# Designing a helical minibinder against bacterial single-stranded DNA-binding protein

The target is a bacterial single-stranded DNA-binding protein, one of a family that coats and protects exposed DNA strands.

Target sequence: MNEVSLSGRVMKTWDVAGDRFARISIQRDPDRLPKLDGDRFDYVTVRWIGGRDQEVPVKKGQDILVHGYLQSRDYKESLADFVDGDERILAALRAAGIDPEKVAANRATTEVVVERWRIL

Starting binder sequence: NEEDIEYRFELHEIREKLQIMFQIKKVLQDYPAGKAIVQFLADIFEGKVRKLERKGADPVLVERALRLIERLRNQ

The site has two regions. On the target's strands, M11, F41 and Y43 lie among charged residues such as R9, K12 and R23, near a loop spanning D37 to R40. A more hydrophobic region, largely helical, includes target F82, I89, L93 and I98.

The binder has 75 residues in three helices. Helix 1 reaches across both regions, helix 2 meets the target's helices, and helix 3 approaches the loop. All structures and binding outcomes here come from prediction, and none has been measured. Each candidate is made from and compared with the working design, the best so far. Residues belong to the binder unless marked as the target's.

## The charged loop and the strands

Problem: What does V60→S do, putting a small polar side chain in helix 3?

Solution: The modelled interaction stays about the same. Valine only grazes target D37 and G38, and serine still grazes the glycine, so there seems to be little contact at stake.

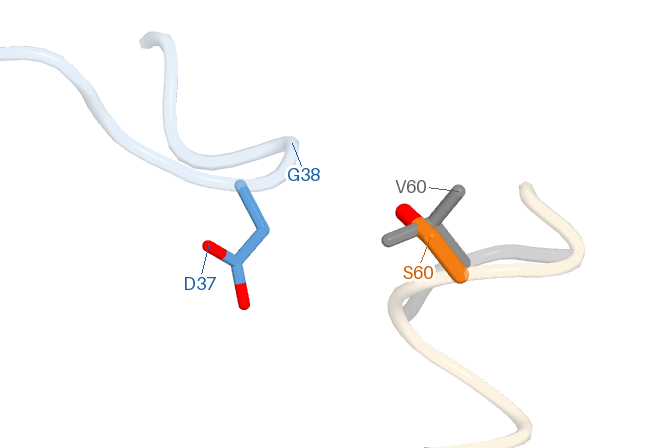
V60→S beside target D37 and G38, with the old side chain gray, the new one orange and target residues blue. The close-ups each come from a single predicted structure, whose polar contacts are dashed; the description keeps to bonds found in a majority of the models.

Problem: How does H12→N, in helix 1, compare?

Solution: It is a comparable predicted binder. Asparagine still rests against target Y43 but lacks histidine's hydrogen bond to target R23. Salt bridges from E13 to target R23 and from R15 to target D39 also go, suggesting that these polar links are dispensable here.

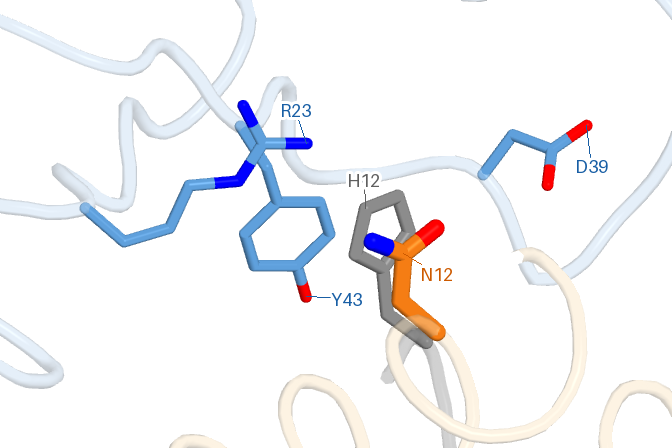
H12→N with target R23, D39 and Y43.

Problem: What follows from pairing E13→M in helix 1 with Q39→N in helix 2?

Solution: Predicted binding hardly moves. Uncharged methionine gives up glutamate's salt bridges to target K12 and R23, while position 39 has no consistent contact in either form. The starting sequence remains the working design.

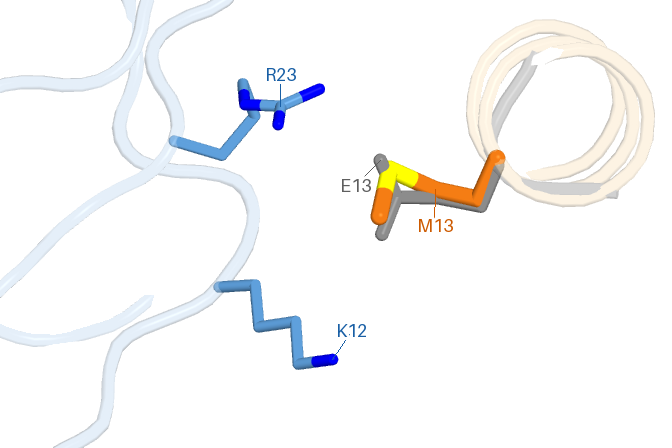
E13→M near target K12 and R23.

## Around target F82

Problem: Suppose K17→V in helix 1 accompanies F45→K in helix 2. What happens?

Solution: The candidate is a far poorer predicted binder, and it cannot be placed reliably on the target. In the working design, both residues lie against target F82, and K17 also hydrogen-bonds to that residue's backbone and pairs with target D84. Valine cannot supply those polar links, and lysine at 45 would bring charge to an aromatic contact. Either could be responsible.

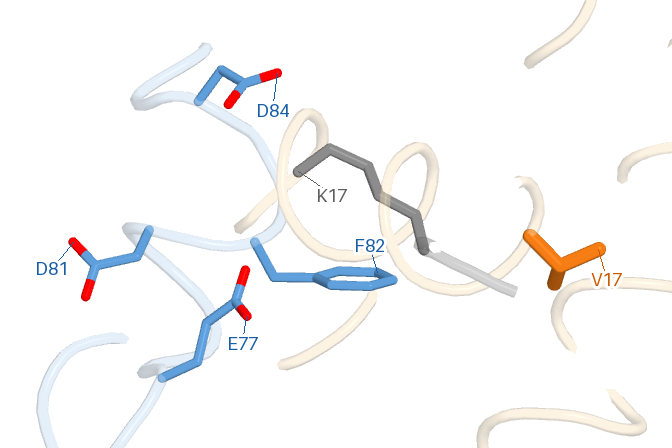
K17→V laid onto the working design's pose, with target E77, D81, F82 and D84.

Problem: How do two aromatic mutations fare, K17→F with L41→Y in helix 2?

Solution: The modelled interaction gets much weaker. Phenylalanine keeps contact with target F82 but loses the backbone hydrogen bond and the salt bridge to target D84. Tyrosine presses against target F82, V83 and I89, where leucine makes only light contact, and neighbouring helix 2 contacts slip. Lost polar anchoring and crowding are both plausible causes.

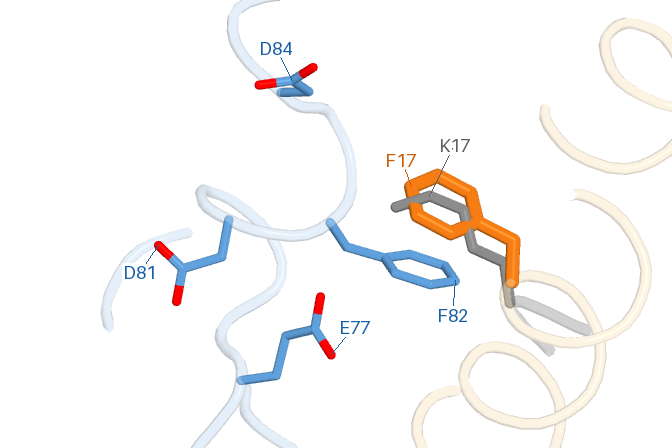
K17→F among target E77, D81, F82 and D84.

Problem: What about K17→L together with I37→Y in helix 2?

Solution: This too is a much poorer predicted binder, with no dependable bound arrangement. Leucine lacks lysine's charged tip, and tyrosine may fit badly where I37 meets target L93 and I98. Losing K17 is common to these three candidates, which implicates it, although each carries a second mutation.

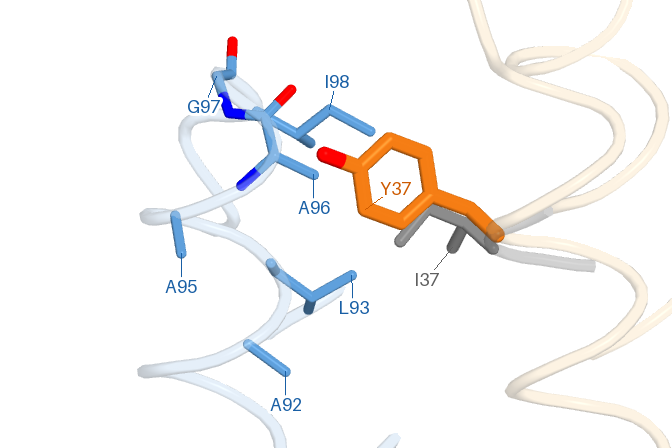
I37→Y laid onto the working design's pose, near target A92, L93, A96 and I98.

Problem: What does a larger side chain do in helix 1, as in I20→W?

Solution: Predicted binding is essentially unchanged. Tryptophan keeps isoleucine's contacts with target F82 and R107 and reaches target E77 and A105. Meanwhile I24 leaves target L79 and F82, so gains and losses may cancel.

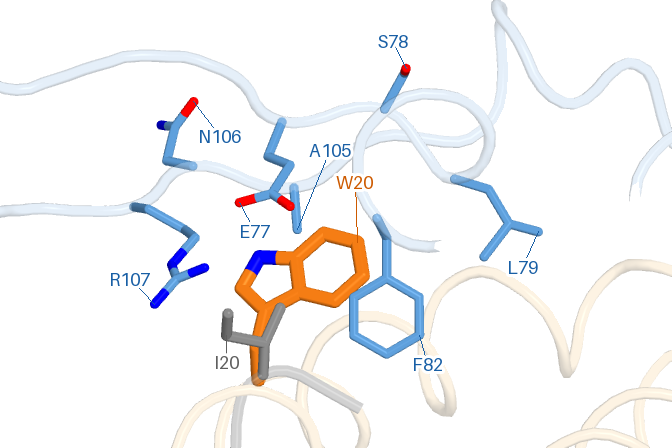
I20→W with target E77, F82, A105 and R107.

## The helical patch and the loop edge

Problem: How does helix 2 respond to the charge introduced by F40→E?

Solution: The modelled interaction holds about level. Phenylalanine's contacts with target I89 and A92 give way to a salt bridge with target R88. The position apparently borders both hydrophobic and charged surface.

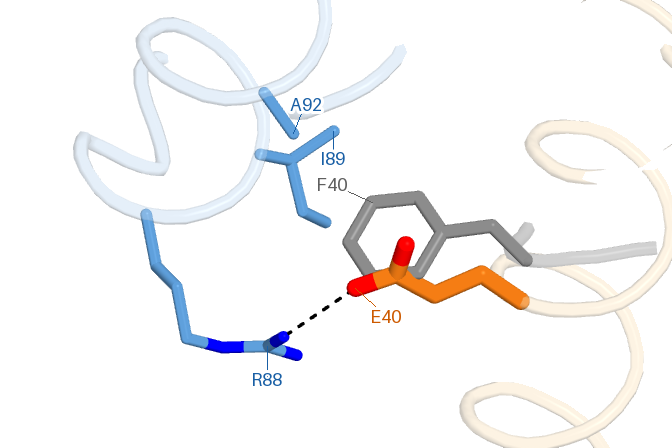
F40→E beside target R88, I89 and A92.

Problem: Does exchanging positive side chains in helix 3, R64→K, make a difference?

Solution: The two are similar predicted binders. Lysine retains the hydrogen bond to the backbone of target D37 and adds salt bridges with target D37 and D39. Such pairs may earn little on a loop where water competes for the charges.

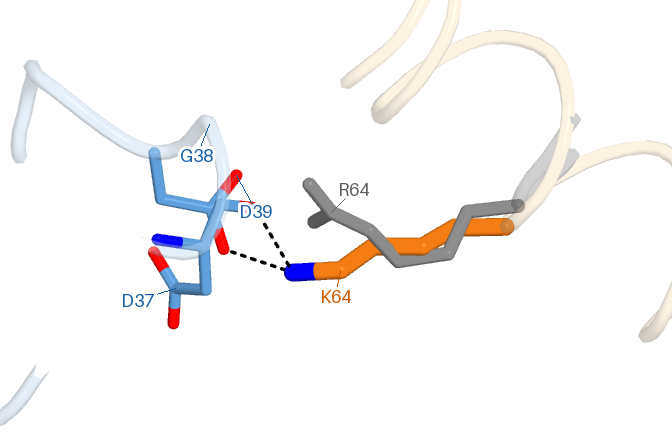
R64→K with target D37, G38 and D39.

## The strand face and the hydrophobic flank

Problem: What is the effect of F9→D, early in helix 1?

Solution: The result is a poorer predicted binder. Phenylalanine nestles among target M11, K12, R23 and Y43. Aspartate still touches target M11 and hydrogen-bonds to target Y43, yet forms no salt bridge with the nearby positive residues, and I5 loses its contact too. This surface probably prefers a broad ring to a short acid.

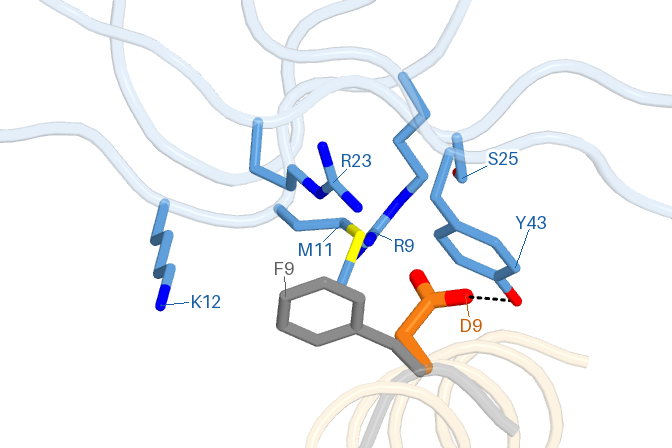
F9→D among target M11, K12, R23 and Y43.

Problem: And if helix 2 exchanges a ring for a branched chain, through F40→L?

Solution: There is no clear change in predicted binding. Leucine merely brushes target A92, whereas phenylalanine covers target I89 and A92. As with glutamate here, the ring appears replaceable.

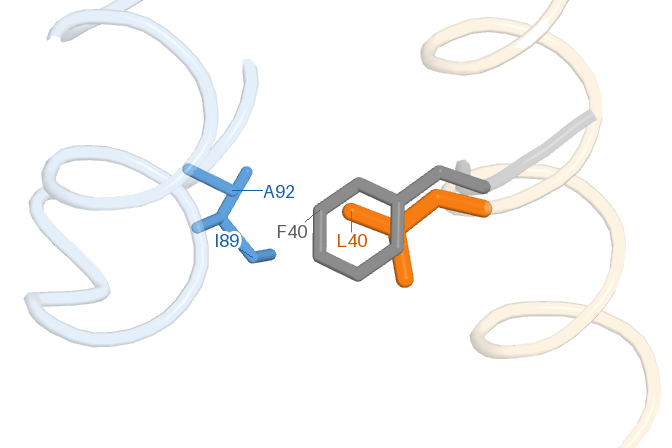
F40→L next to target I89 and A92.

Problem: What comes of combining E2→K and R15→F in helix 1?

Solution: The modelled interaction gets weaker. E2 pairs with target R9 and R15 with target D39, but neither replacement holds a lasting contact. The R15 bridge also disappears with H12→N, at no evident cost, so suspicion leans toward position 2 without settling the matter.

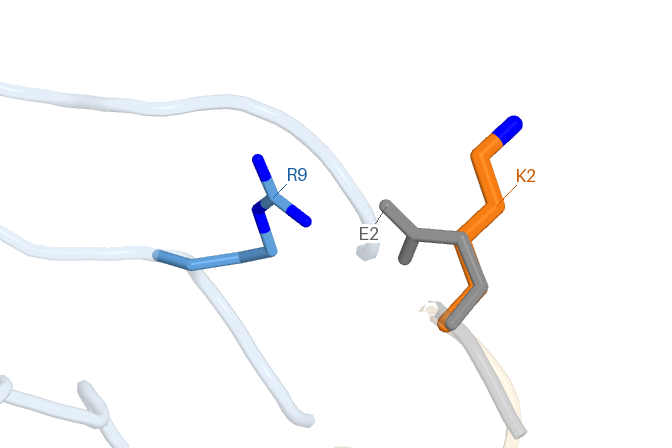
E2→K with target R9.

Problem: How do H12→I and V27→W, well apart along helix 1, behave together?

Solution: They make a poorer predicted binder. Isoleucine stays against target Y43 without the hydrogen bond to target R23, and tryptophan meets target V103 as valine does. Salt bridges from D4 to target R40 and E13 to target R23 vanish. Since H12→N tolerates similar losses, the contacts offer no clear explanation.

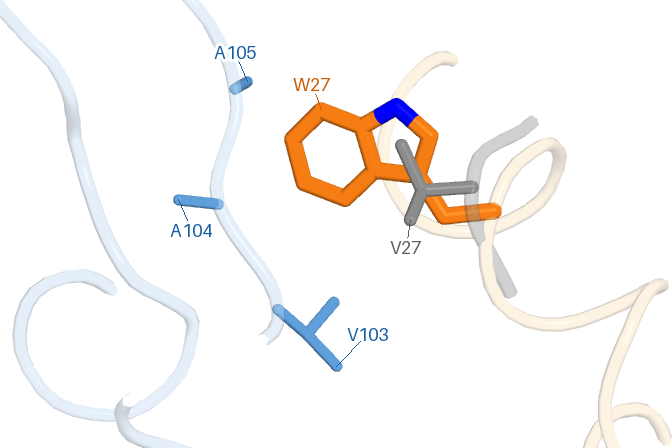
V27→W beside target V103, A104 and A105.

## The middle of helix 1

Problem: What happens when position 20 takes a positive charge, with I20→R?

Solution: The modelled interaction gets stronger, and this candidate becomes the working design. Arginine preserves the contacts with target F82 and R107 and adds a salt bridge to target E77, despite the like charge of target R107 nearby. Farther along, hydrophobic contacts rearrange, with L28 meeting target I98. Tryptophan also reaches target E77 but brings no benefit, so charge pairing is a likelier explanation than size.

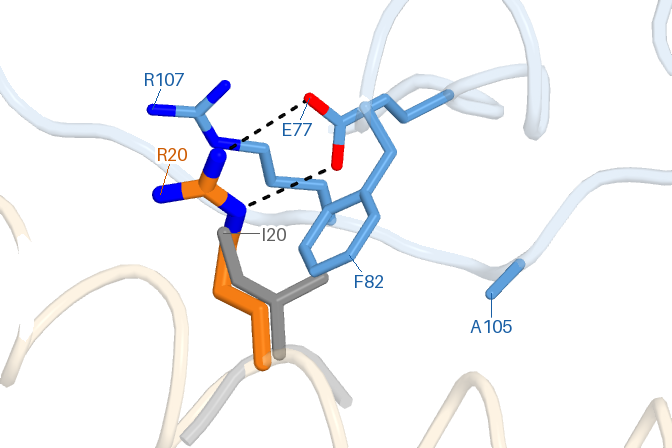
I20→R among target E77, F82, A105 and R107.

## The start of helix 1 and the face of helix 2

Problem: With R20 in place, what do E2→P in helix 1 and L41→Q in helix 2 do?

Solution: This candidate is a poorer predicted binder. Proline drops the salt bridge to target R9. L41 now sits against target I89, which polar glutamine only skims. Either loss could matter, and the pairing leaves their shares unknown.

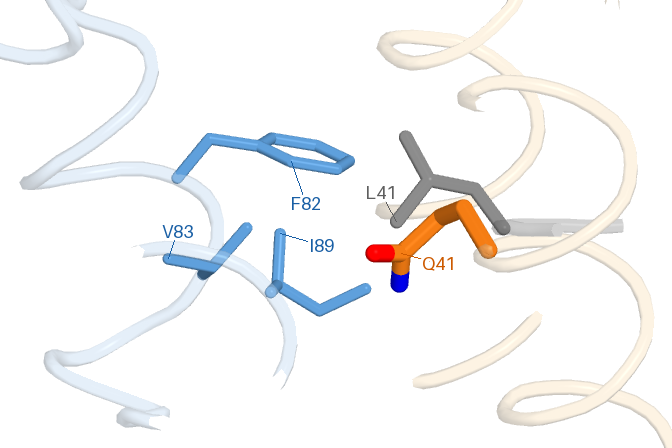
L41→Q with target F82, V83 and I89.

Problem: How does helix 1 fare with I5→M and the charge reversal R8→E?

Solution: Predicted binding stays much as it is. Methionine extends the contact with target M11 to target R9 and F41. Glutamate turns a like-charge encounter with target R40 into a salt bridge, while H12 loses its hydrogen bond to target R23. The apparent gains bring no net advantage, and neither mutation is kept.

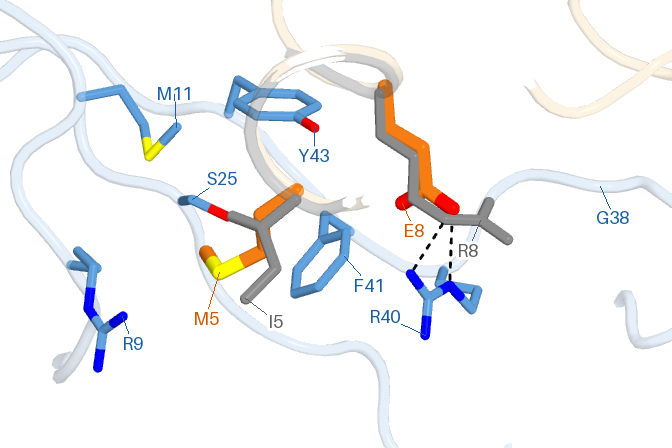
I5→M and R8→E near target R9, M11, R40 and F41.

Problem: What results from Q23→V in helix 1 plus L41→S in helix 2?

Solution: The modelled interaction weakens. Position 23 only grazes target A105 in either form. Serine retains little of leucine's contact with target I89, and F40 loses hold of the same residue. Thinner hydrophobic packing is the likely cause, although L41→S is not tested alone.

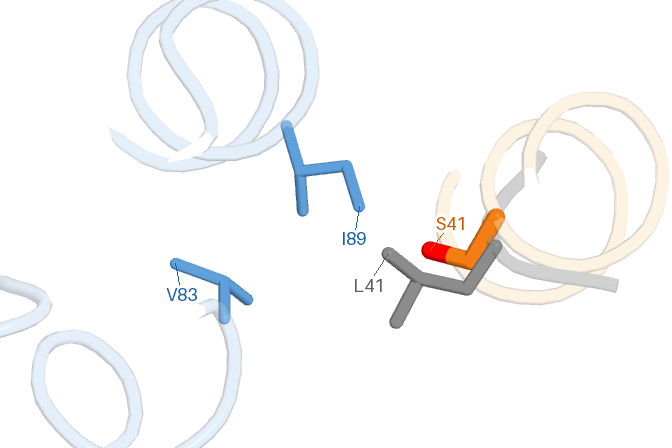
L41→S beside target V83 and I89.

Problem: What does I5→R do on its own, near the start of helix 1?

Solution: It gives a roughly equivalent predicted binder and is not carried forward. Arginine leaves target M11, lies along target R9 and F41, and hydrogen-bonds to target S25. Repulsion from target R9 may offset the new contacts.

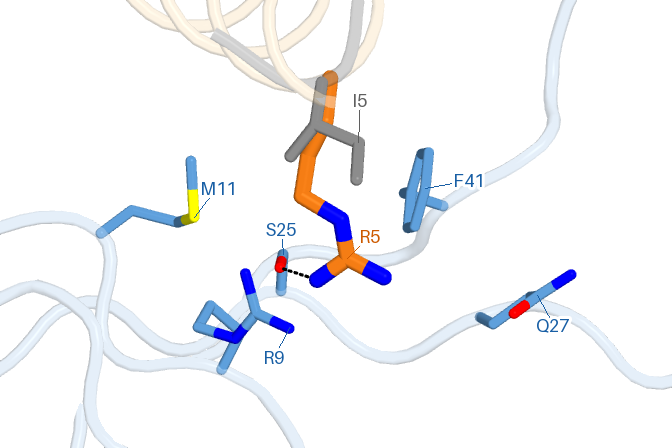
I5→R with target R9, M11, S25 and F41.

Problem: How do I37→M and F40→Y, a turn apart in helix 2, affect the design?

Solution: Together they give a better predicted binder, and both enter the working design. Methionine keeps isoleucine's contacts with target L93 and A96 and also reaches target I98. Tyrosine covers target I89 and A92 just as phenylalanine does. The flexible methionine may fit this hydrophobic surface more closely, but the gain can only be assigned to the pair.

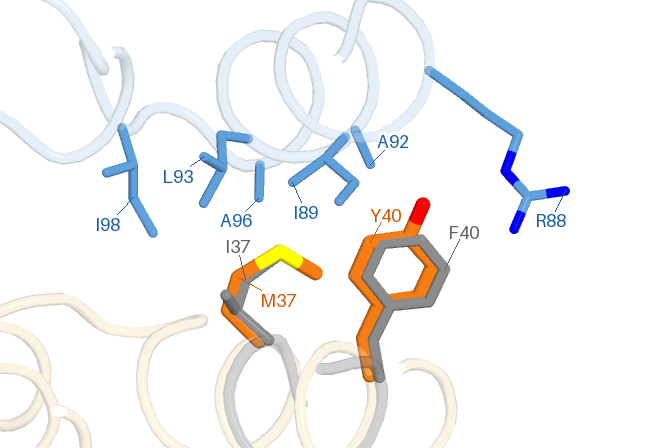
I37→M and F40→Y against target I89, A92, L93, A96 and I98.

## The whole interface

The best design overall carries I20→R, I37→M and F40→Y. It is a far better predicted binder than the start, and its interface is modelled with confidence.

Final binder sequence: NEEDIEYRFELHEIREKLQRMFQIKKVLQDYPAGKAMVQYLADIFEGKVRKLERKGADPVLVERALRLIERLRNQ

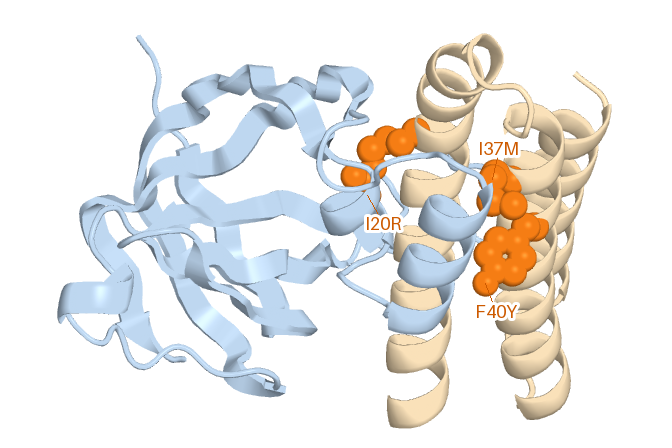
The final complex, with the target pale blue, the binder pale orange and the side chains from I20→R, I37→M and F40→Y as orange spheres.

What does this target want from a binder? Around target F82, the predictions favor long, positive side chains that combine packing with charge pairing: K17 reaching target D84, and R20 reaching target E77. Hydrophobic M21, I24 and F45 surround the same ring. On the strands, they favor aromatic F9 over an acid, and probably an acidic residue at position 2 opposite target R9.

Against the target's helices, the favored combination is M37 with Y40, supported by leucine at 41, although position 40 tolerates varied chemistry. Extra salt bridges to the target's charged loop bring no clear predicted gain, nor does bulk alone at position 20.

The predictions argue against hydrophobic replacements for K17, and against polar or bulky aromatic replacements for L41. Those cautions, like the one for E2, rest on paired mutations. Overall, they favor keeping the target's hydrophobic surfaces covered, with charged tips placed where they meet a partner without giving up that packing.